Antibody Fv designs against a Bacillus BsuPI domain protein

The starting design was an antibody Fv whose heavy chain (HC) and light chain (LC) sat across strands and loops of the target, an intracellular proteinase inhibitor BsuPI domain-containing protein from Bacillus. All complexes were computer models, and all binding outcomes were predicted from them rather than measured.

Target: MENQEVVLSVDAIQEPEQIKFNMSLKNQSERAVEFQFSTGQKFELVVYDSDNKERYRYSKDKMFTQAFQNMTLEPGETYDFSDVWKEVPEPGTYEVKVTFKGKAENLKQVQAVQEFEVK

Starting design: VH: EVQLVESGGGLVQPGGSLRLSCAASGFTFSSSKMNWVRQAPGKGLEWVGEIINIAGKYTTHYAESVKGRFTISRDDSKNSLYLQMNSLKTEDTAVYYCARLDPGGFRPSSKKPPEDPWGQGTTVTVSS VL: DIVMTQTPLSLSVTPGQPASISCKSSQSLLDGDGYTYLNWVLQKPGQSPQRLIYEASNRDSGVPDRFSGSGSGTDFTLKISRVEAEDVGVYYCMQLFAGPTFGQGTKLEIK

The predicted pose of the binder on its target:
Amino acid sequence: MENQEVVLSVDAIQEPEQIKFNMSLKNQSERAVEFQFSTGQKFELVVYDSDNKERYRYSKDKMFTQAFQNMTLEPGETYDFSDVWKEVPEPGTYEVKVTFKGKAENLKQVQAVQEFEVK
Amino acid sequence: EVQLVESGGGLVQPGGSLRLSCAASGFTFSSSKMNWVRQAPGKGLEWVGEIINIAGKYTTHYAESVKGRFTISRDDSKNSLYLQMNSLKTEDTAVYYCARLDPGGFRPSSKKPPEDPWGQGTTVTVSS
Amino acid sequence: DIVMTQTPLSLSVTPGQPASISCKSSQSLLDGDGYTYLNWVLQKPGQSPQRLIYEASNRDSGVPDRFSGSGSGTDFTLKISRVEAEDVGVYYCMQLFAGPTFGQGTKLEIK
């Protein structure tokens, strides 16, 4: 695993009528990281079933401002965010993929992938 | 300390030109979207225009009342924002502010919102 | 352009009494990420404007808790639970969903 300057994690939590996704973005480096956003969309989140079929997408049927925004993440700082899929799908193994949409100088696009079970 | 300081205001005749400057300090100017806002005597605030940072290719947008007459530019090496005003009209008489106009809500959960500075303004009077 | 409409345009309030200012936008200011791009700005006499409330309901640093913002979508309200002399000035709502635009302003005065 590469030693990454900024790390994204995701945790999927099944609730009675929904799946909650908790994400955390942490700056593990000793320098401030300046993220630029070209729209109001700060992240994308997609869920795939065991057949790799897309079952949920955060941005579907949503509209975002086209205003530019930025965020500074200081050394050791964490940005926490979440999303909710407002249904519980059939039991099985699923994969959630999260992409942080912020861009920063000399930084690879930050992503997280996590398998989770629905009971 | 976050600070914005406007300069270059003055008296000018209708049809004339004037260039305003704004010096920024205390924050990362080069990554900020910057705005001009004006206030005519006894009136409310009116947005004039914006200029995006280098990641947005310095794209500019203007209020209809000034399109074609006003041009916003920036020099990130000098932490400076500029407003070139041409074909001035009496209705352009106002105090002109530079401002960041930060939405405030997008930040790490442990932080206070970033400061959202406005300058003290510079006065432009367009009169015969 | 997104049109911002404030009511009332002026208020004269006895100290210690509440004040309420309404702001309506010509379109929703709620983004798909769940952010509401509505700020309140205060311009005190002889001063530059400054942010008071961000994202409709969050007080900026140093803003007393007697100020509260509320609303969603297109209808927003700023309330002052007990007006004090230092609260005099002109209050503006401002949208940041698109090219910024301001309401007309509400001048608050003390009776």

Numbering is sequential along each chain, with no antibody scheme applied. Residues marked HC or LC are the binder's, and unmarked ones are the target's.

HC Phe106, in CDR-H3, lay against Phe37, Lys42, Met71 and Tyr79, while HC Lys111 formed salt bridges with Glu74 and Glu77. CDR-H2 met Gln36 and Phe68. In CDR-L1, LC Asp33 paired with Lys42, and LC Tyr37 hydrogen-bonded to Lys42 and Gln69. LC Phe97, in CDR-L3, rested on Thr65. This design was the first template, the best design so far, on which swaps were made and against which they were judged.

The HC S31N, HC P108L and LC F97V design's predicted affinity for the target decreased sharply. HC Asn31 gained a hydrogen bond to Glu34, and HC Leu108 traded Glu77 for Leu73 and Tyr79. However, the smaller LC Val97 no longer covered Thr65, and HC Lys111 lost its bridge to Glu74. Those losses may have outweighed the gains.

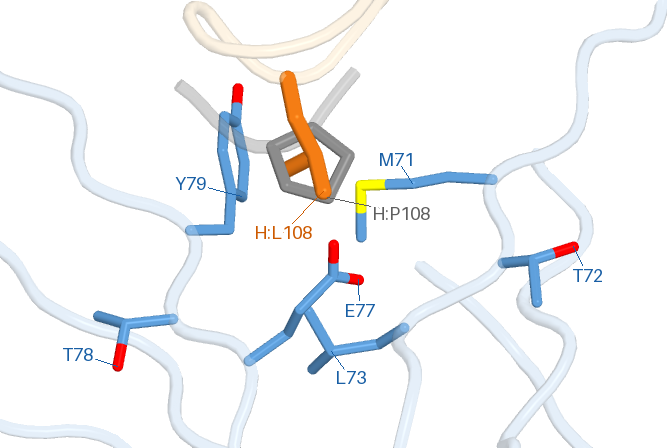
HC P108L near Met71, Leu73, Glu77 and Tyr79, with the old side chain gray, the new one orange and target residues blue. The close-ups each come from a single predicted structure, whose polar contacts are dashed; the text follows the consensus of the predictions, so the two can differ.

With HC K111R, LC D31S and LC A98G in place, the target was predicted to be engaged better than by the template. HC Arg111 kept the bridges to Glu74 and Glu77. LC Ser31 preserved the hydrogen bond to the Thr65 backbone and leaned on Thr65 instead of Phe64, perhaps at a lower desolvation cost than aspartate. LC position 98 made no lasting contact before or after. This design became the template.

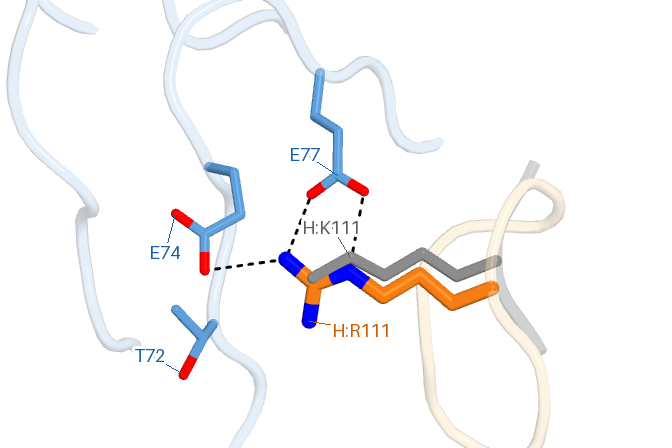
HC K111R beside Thr72, Glu74 and Glu77.

With HC P108T, LC D33L and LC L96R, predicted binding weakened greatly. The complex could not be modeled reliably, so the new contacts were unknown. Leucine could not supply the charge that LC Asp33 had offered Lys42, which was one plausible cause.

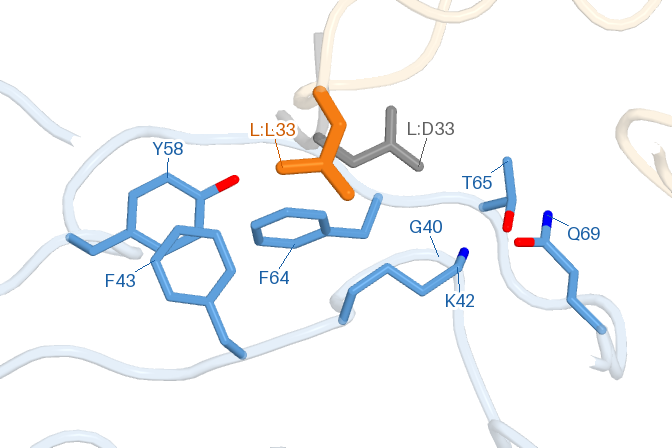
LC D33L near Gly40, Lys42 and Phe64.

The HC P108S, LC Y37T and LC L96Y design's computed affinity decreased. HC Ser108 gave up the proline's packing on Met71 and Glu77. LC Thr37 still met Thr65 but lacked the tyrosine's hydrogen bonds to Lys42 and Gln69, presumably being too short. New contact between LC Tyr96 and Ala67 apparently did not compensate.

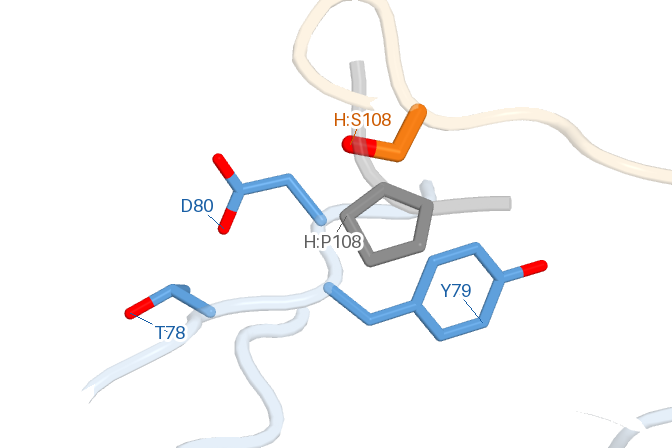
HC P108S near Thr78, Tyr79 and Asp80, with the old binder overlaid on the new pose.

With HC F106Y, HC R111H and LC Y37S in place, modeled engagement was far poorer than the template's. HC Tyr106 lost Phe37, possibly because its hydroxyl suited that nonpolar spot poorly. HC His111, shorter than arginine and mostly uncharged, made no salt bridges, and LC Ser37 only grazed Thr65. Any of these losses could have contributed.

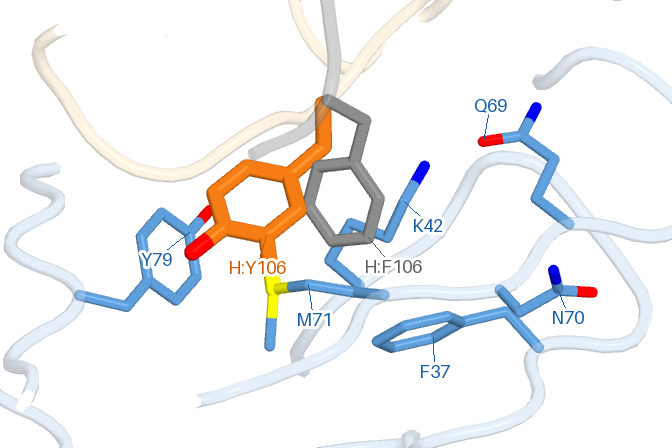
HC F106Y among Phe37, Lys42, Met71 and Tyr79.

With HC A55F, HC R107P and HC P114Q, predicted binding held about steady. HC Phe55 reached Lys103 and Ala104 but left Gln36, HC Pro107 met Met71, and HC Gln114 hydrogen-bonded to Asn70. Meanwhile HC Pro108 came away from Met71 and Glu77, so gains and losses may have cancelled. The template was kept.

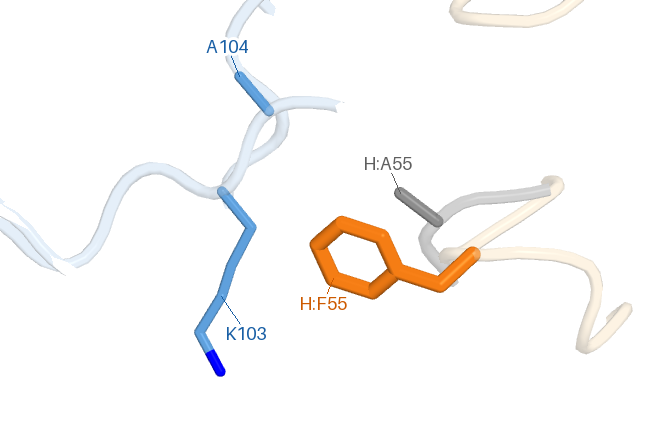
HC A55F by Lys103 and Ala104, with the old binder overlaid on the new pose.

The HC R107N, HC R111P and LC S31N design's expected affinity fell. LC Asn31 kept the bond to the Thr65 backbone and added another to that of Gly40, but neither new HC residue held on to the target. Losing the positive charge beside Glu74 and Glu77 seemed the likeliest cost.

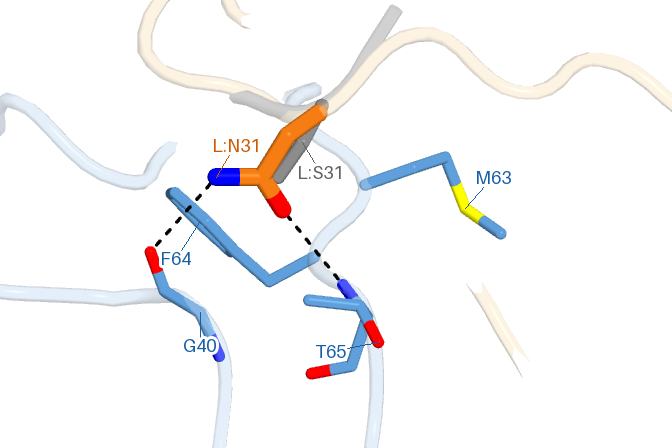
LC S31N beside Gly40, Phe64 and Thr65.

With HC S31T, HC K33M and HC R107P in place, the target was engaged better in the model than by the template. Where HC Lys33 had only brushed Phe68, methionine settled against Phe68 and Gln69, plausibly because an uncharged, flexible chain suited the aromatic surface. HC Thr31 exchanged a hydrogen bond to Glu34 for packing. HC Pro107 hardly met the target, but its loop's contacts shifted: HC Pro103 reached Ala67, the HC Gly105 backbone bonded to Lys42 and HC Phe106 added Asn70, while HC Pro108 left Met71 and Glu77. All three swaps passed into the new template.

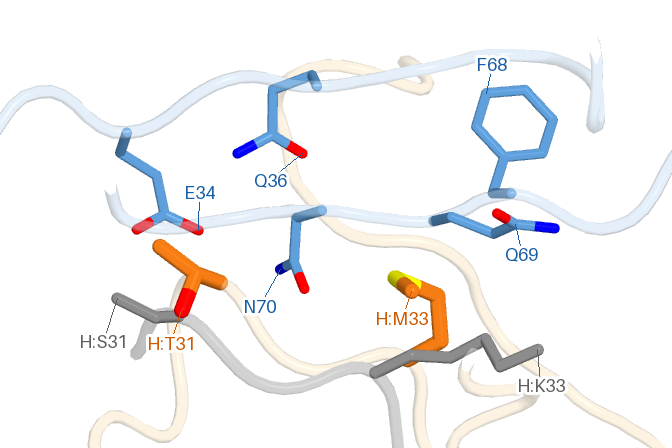
HC S31T and HC K33M near Glu34, Phe68, Gln69 and Asn70.

With HC S109N, LC D33N and LC Y37M, computed binding weakened markedly. LC Asn33 bonded to the Gly40 backbone but lost the Lys42 salt bridge, suggesting that aspartate's shape was insufficient without its charge. LC Met37 kept Thr65 and lost Gln69, while HC position 109 stayed at the fringe.

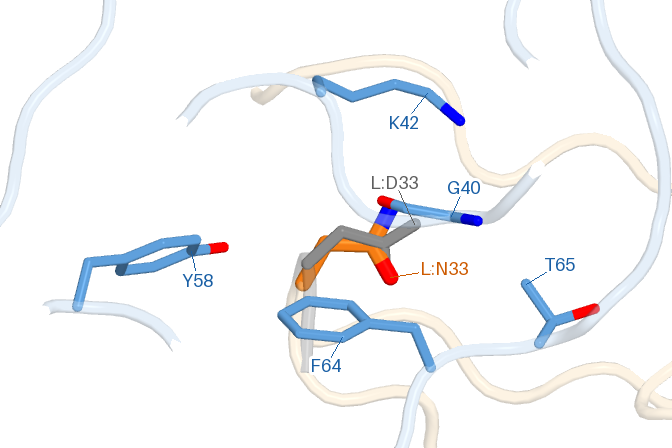
LC D33N near Gly40, Lys42 and Phe64.

The HC P108V, HC S109N and LC D33S design's predicted affinity dropped steeply. Both HC positions were peripheral before and after. LC Ser33 lost the bridge to Lys42 and most contact with Gly40 and Phe64, and nearby LC Ser31 let go of Thr65. The aspartate may therefore have helped seat CDR-L1.

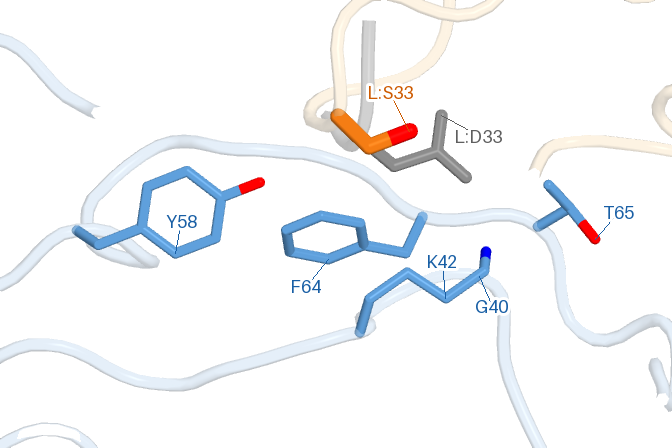
LC D33S near Gly40, Lys42, Tyr58 and Phe64.

With HC G104A, HC P107R and HC R111K in place, predicted engagement was worse than the template's. HC Lys111 still paired with Glu77, but lacked the arginine's packing on Met71 and Tyr79 and its bond to the Thr72 backbone. This suggested that the broad guanidinium group offered more than charge. The contacts CDR-H3 had gained with Ala67, Lys42 and Asn70 also disappeared, perhaps because the other swaps reshaped the loop.

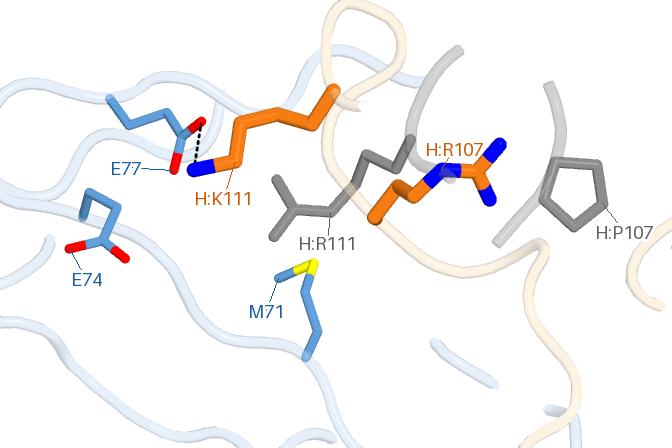
HC R111K and HC P107R near Met71, Glu74 and Glu77, with the old binder overlaid on the new pose.

With HC M33I, HC G105Y and LC S31Y, modeled binding weakened severely. No trustworthy pose emerged to explain it. HC Gly105 and LC Ser31 had been small residues hydrogen-bonded to Lys42 and Thr65, respectively, so tyrosines may have crowded those sites. Branched isoleucine may also have fitted Phe68 less well than methionine.

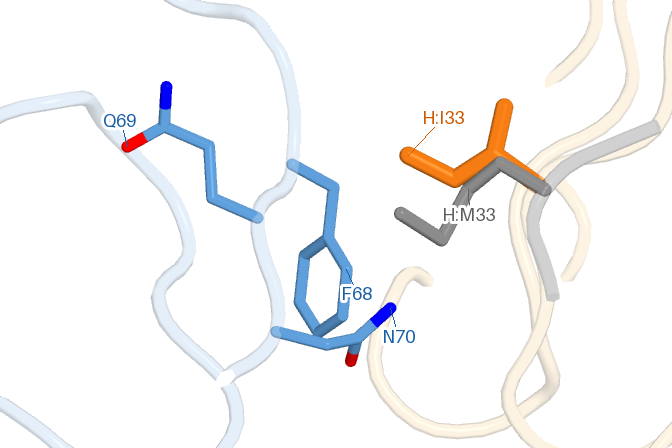
HC M33I beside Phe68, Gln69 and Asn70.

The HC F106Y, HC R111Y and LC D33G design's computed affinity decreased greatly. Its placement was too uncertain to read contacts from. Chemically, the swaps removed the charged partners of Glu77 and Lys42 and added a hydroxyl to the central ring, any of which could have hurt.

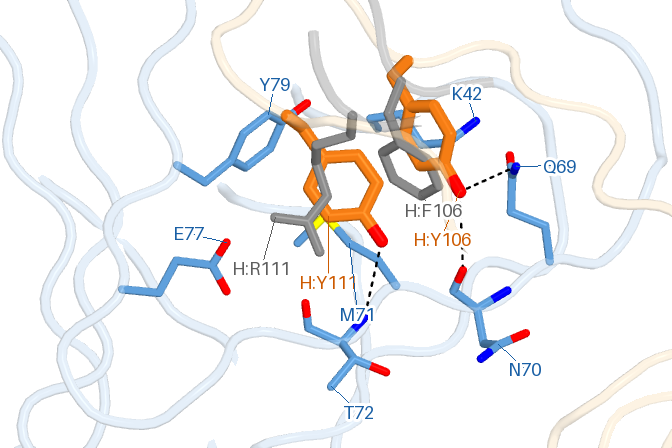
HC F106Y and HC R111Y near Lys42, Met71, Glu77 and Tyr79.

With HC D102F, HC G105I and LC Y37S in place, the target was expected to be engaged much less well than by the template. HC Phe102 found no stable partner, HC Ile105 lost the backbone bond to Lys42, and LC Ser37 lost Gln69 and nearly all contact with Thr65. The bond to Lys42 may have needed a backbone shape that glycine adopts most easily.

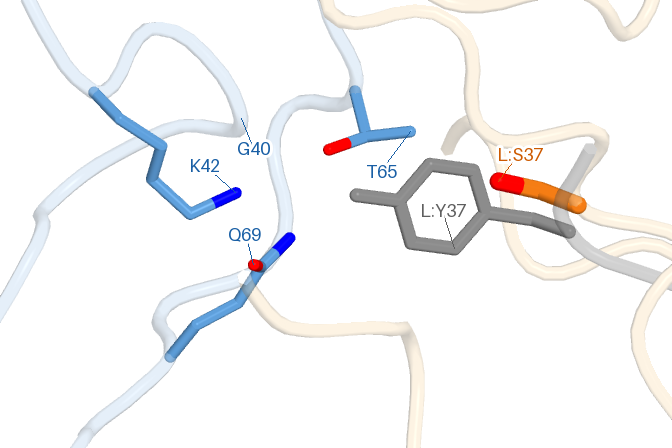
LC Y37S near Lys42, Thr65 and Gln69.

With HC M33E, HC I52M and LC F97L, predicted binding weakened by a wide margin. The model gave no dependable structure. In the template, HC Met33 and HC Ile52 both lay against Phe68, where a negative charge was probably unwelcome, and leucine may have covered Thr65 less well than the LC Phe97 ring.

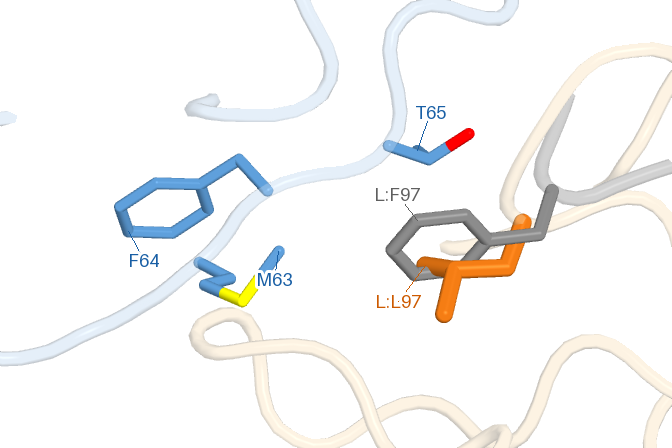
LC F97L beside Met63, Phe64 and Thr65.

The HC A55F, HC P114Q and LC A56V design's predicted affinity increased. HC Phe55 retained the alanine's contact with Gln36 while extending over Lys103, Ala104 and Glu105. Next to it, HC Ile54 gained Phe68, and HC Asn53 now bonded to Gln36 through its backbone. The other swaps made no lasting contact, so the ring was the likeliest contributor, though it was never tested alone. Both HC swaps had earlier appeared in a design with no net gain, where the ring missed Gln36. This design became the template.

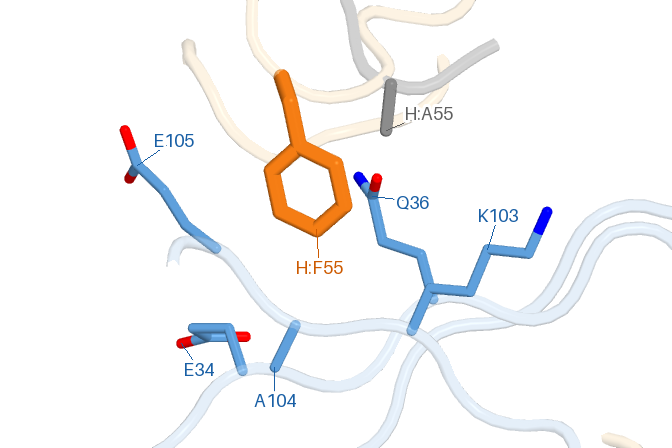
HC A55F among Gln36, Lys103, Ala104 and Glu105.

With HC T31S, HC M33K and HC F106P in place, computed engagement fell far below the template's. HC Pro106 kept none of the phenylalanine's contacts, and neighboring HC Gly105 lost Lys42. HC Ser31 regained its bond to Glu34, but HC Lys33 merely skimmed Ala67 and Phe68. Removing the central ring probably cost most, although the reversions may have added to it.

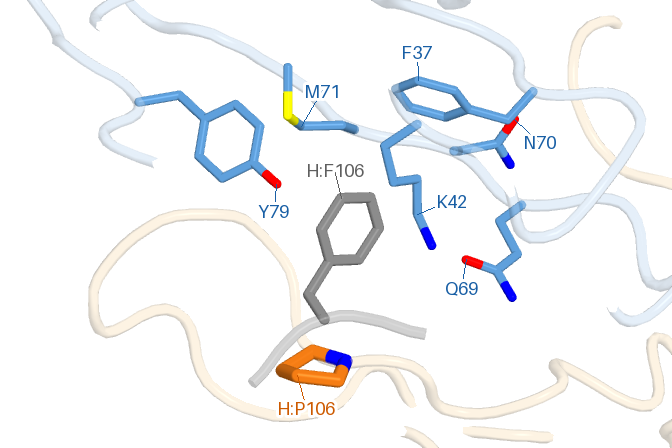
HC F106P among Phe37, Lys42, Met71 and Tyr79.

The best design overall carried HC S31T, K33M, A55F, R107P, K111R and P114Q, with LC D31S, A56V and A98G. Its interface was modeled confidently, and it was predicted to bind far better than the starting design.

Final design: VH: EVQLVESGGGLVQPGGSLRLSCAASGFTFSTSMMNWVRQAPGKGLEWVGEIINIFGKYTTHYAESVKGRFTISRDDSKNSLYLQMNSLKTEDTAVYYCARLDPGGFPPSSRKPQEDPWGQGTTVTVSS VL: DIVMTQTPLSLSVTPGQPASISCKSSQSLLSGDGYTYLNWVLQKPGQSPQRLIYEVSNRDSGVPDRFSGSGSGTDFTLKISRVEAEDVGVYYCMQLFGGPTFGQGTKLEIK

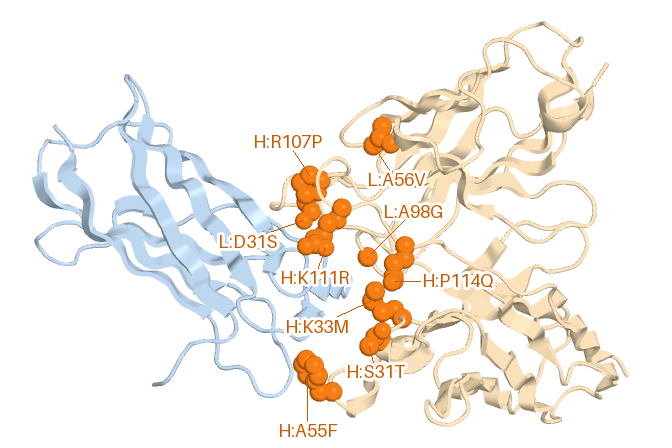
The whole final complex, with the target pale blue, the binder pale orange and side chains changed from the start as orange spheres.

Because swaps always came in groups, preferences at single positions remained inferences. The predictions favored phenylalanine at HC 106 against Phe37, Met71 and Tyr79, supported by complementary charges: aspartate at LC 33 for Lys42, and arginine at HC 111 for Glu77. Along the stretch from Met63 to Gln69, they favored tyrosine at LC 37, phenylalanine at LC 97, a small hydrogen-bonding residue at LC 31, and nonpolar side chains at HC 33, 52 and 54 around Phe68. An aromatic ring at HC 55 extended the interface to the Lys103 loop, and proline at HC 107 appeared to suit the shape of CDR-H3.

The predictions disfavored designs that removed either charge, shortened LC Tyr37, replaced HC Phe106 even with tyrosine, put bulk at HC Gly105, or placed a charged side chain at HC 33 beside Phe68.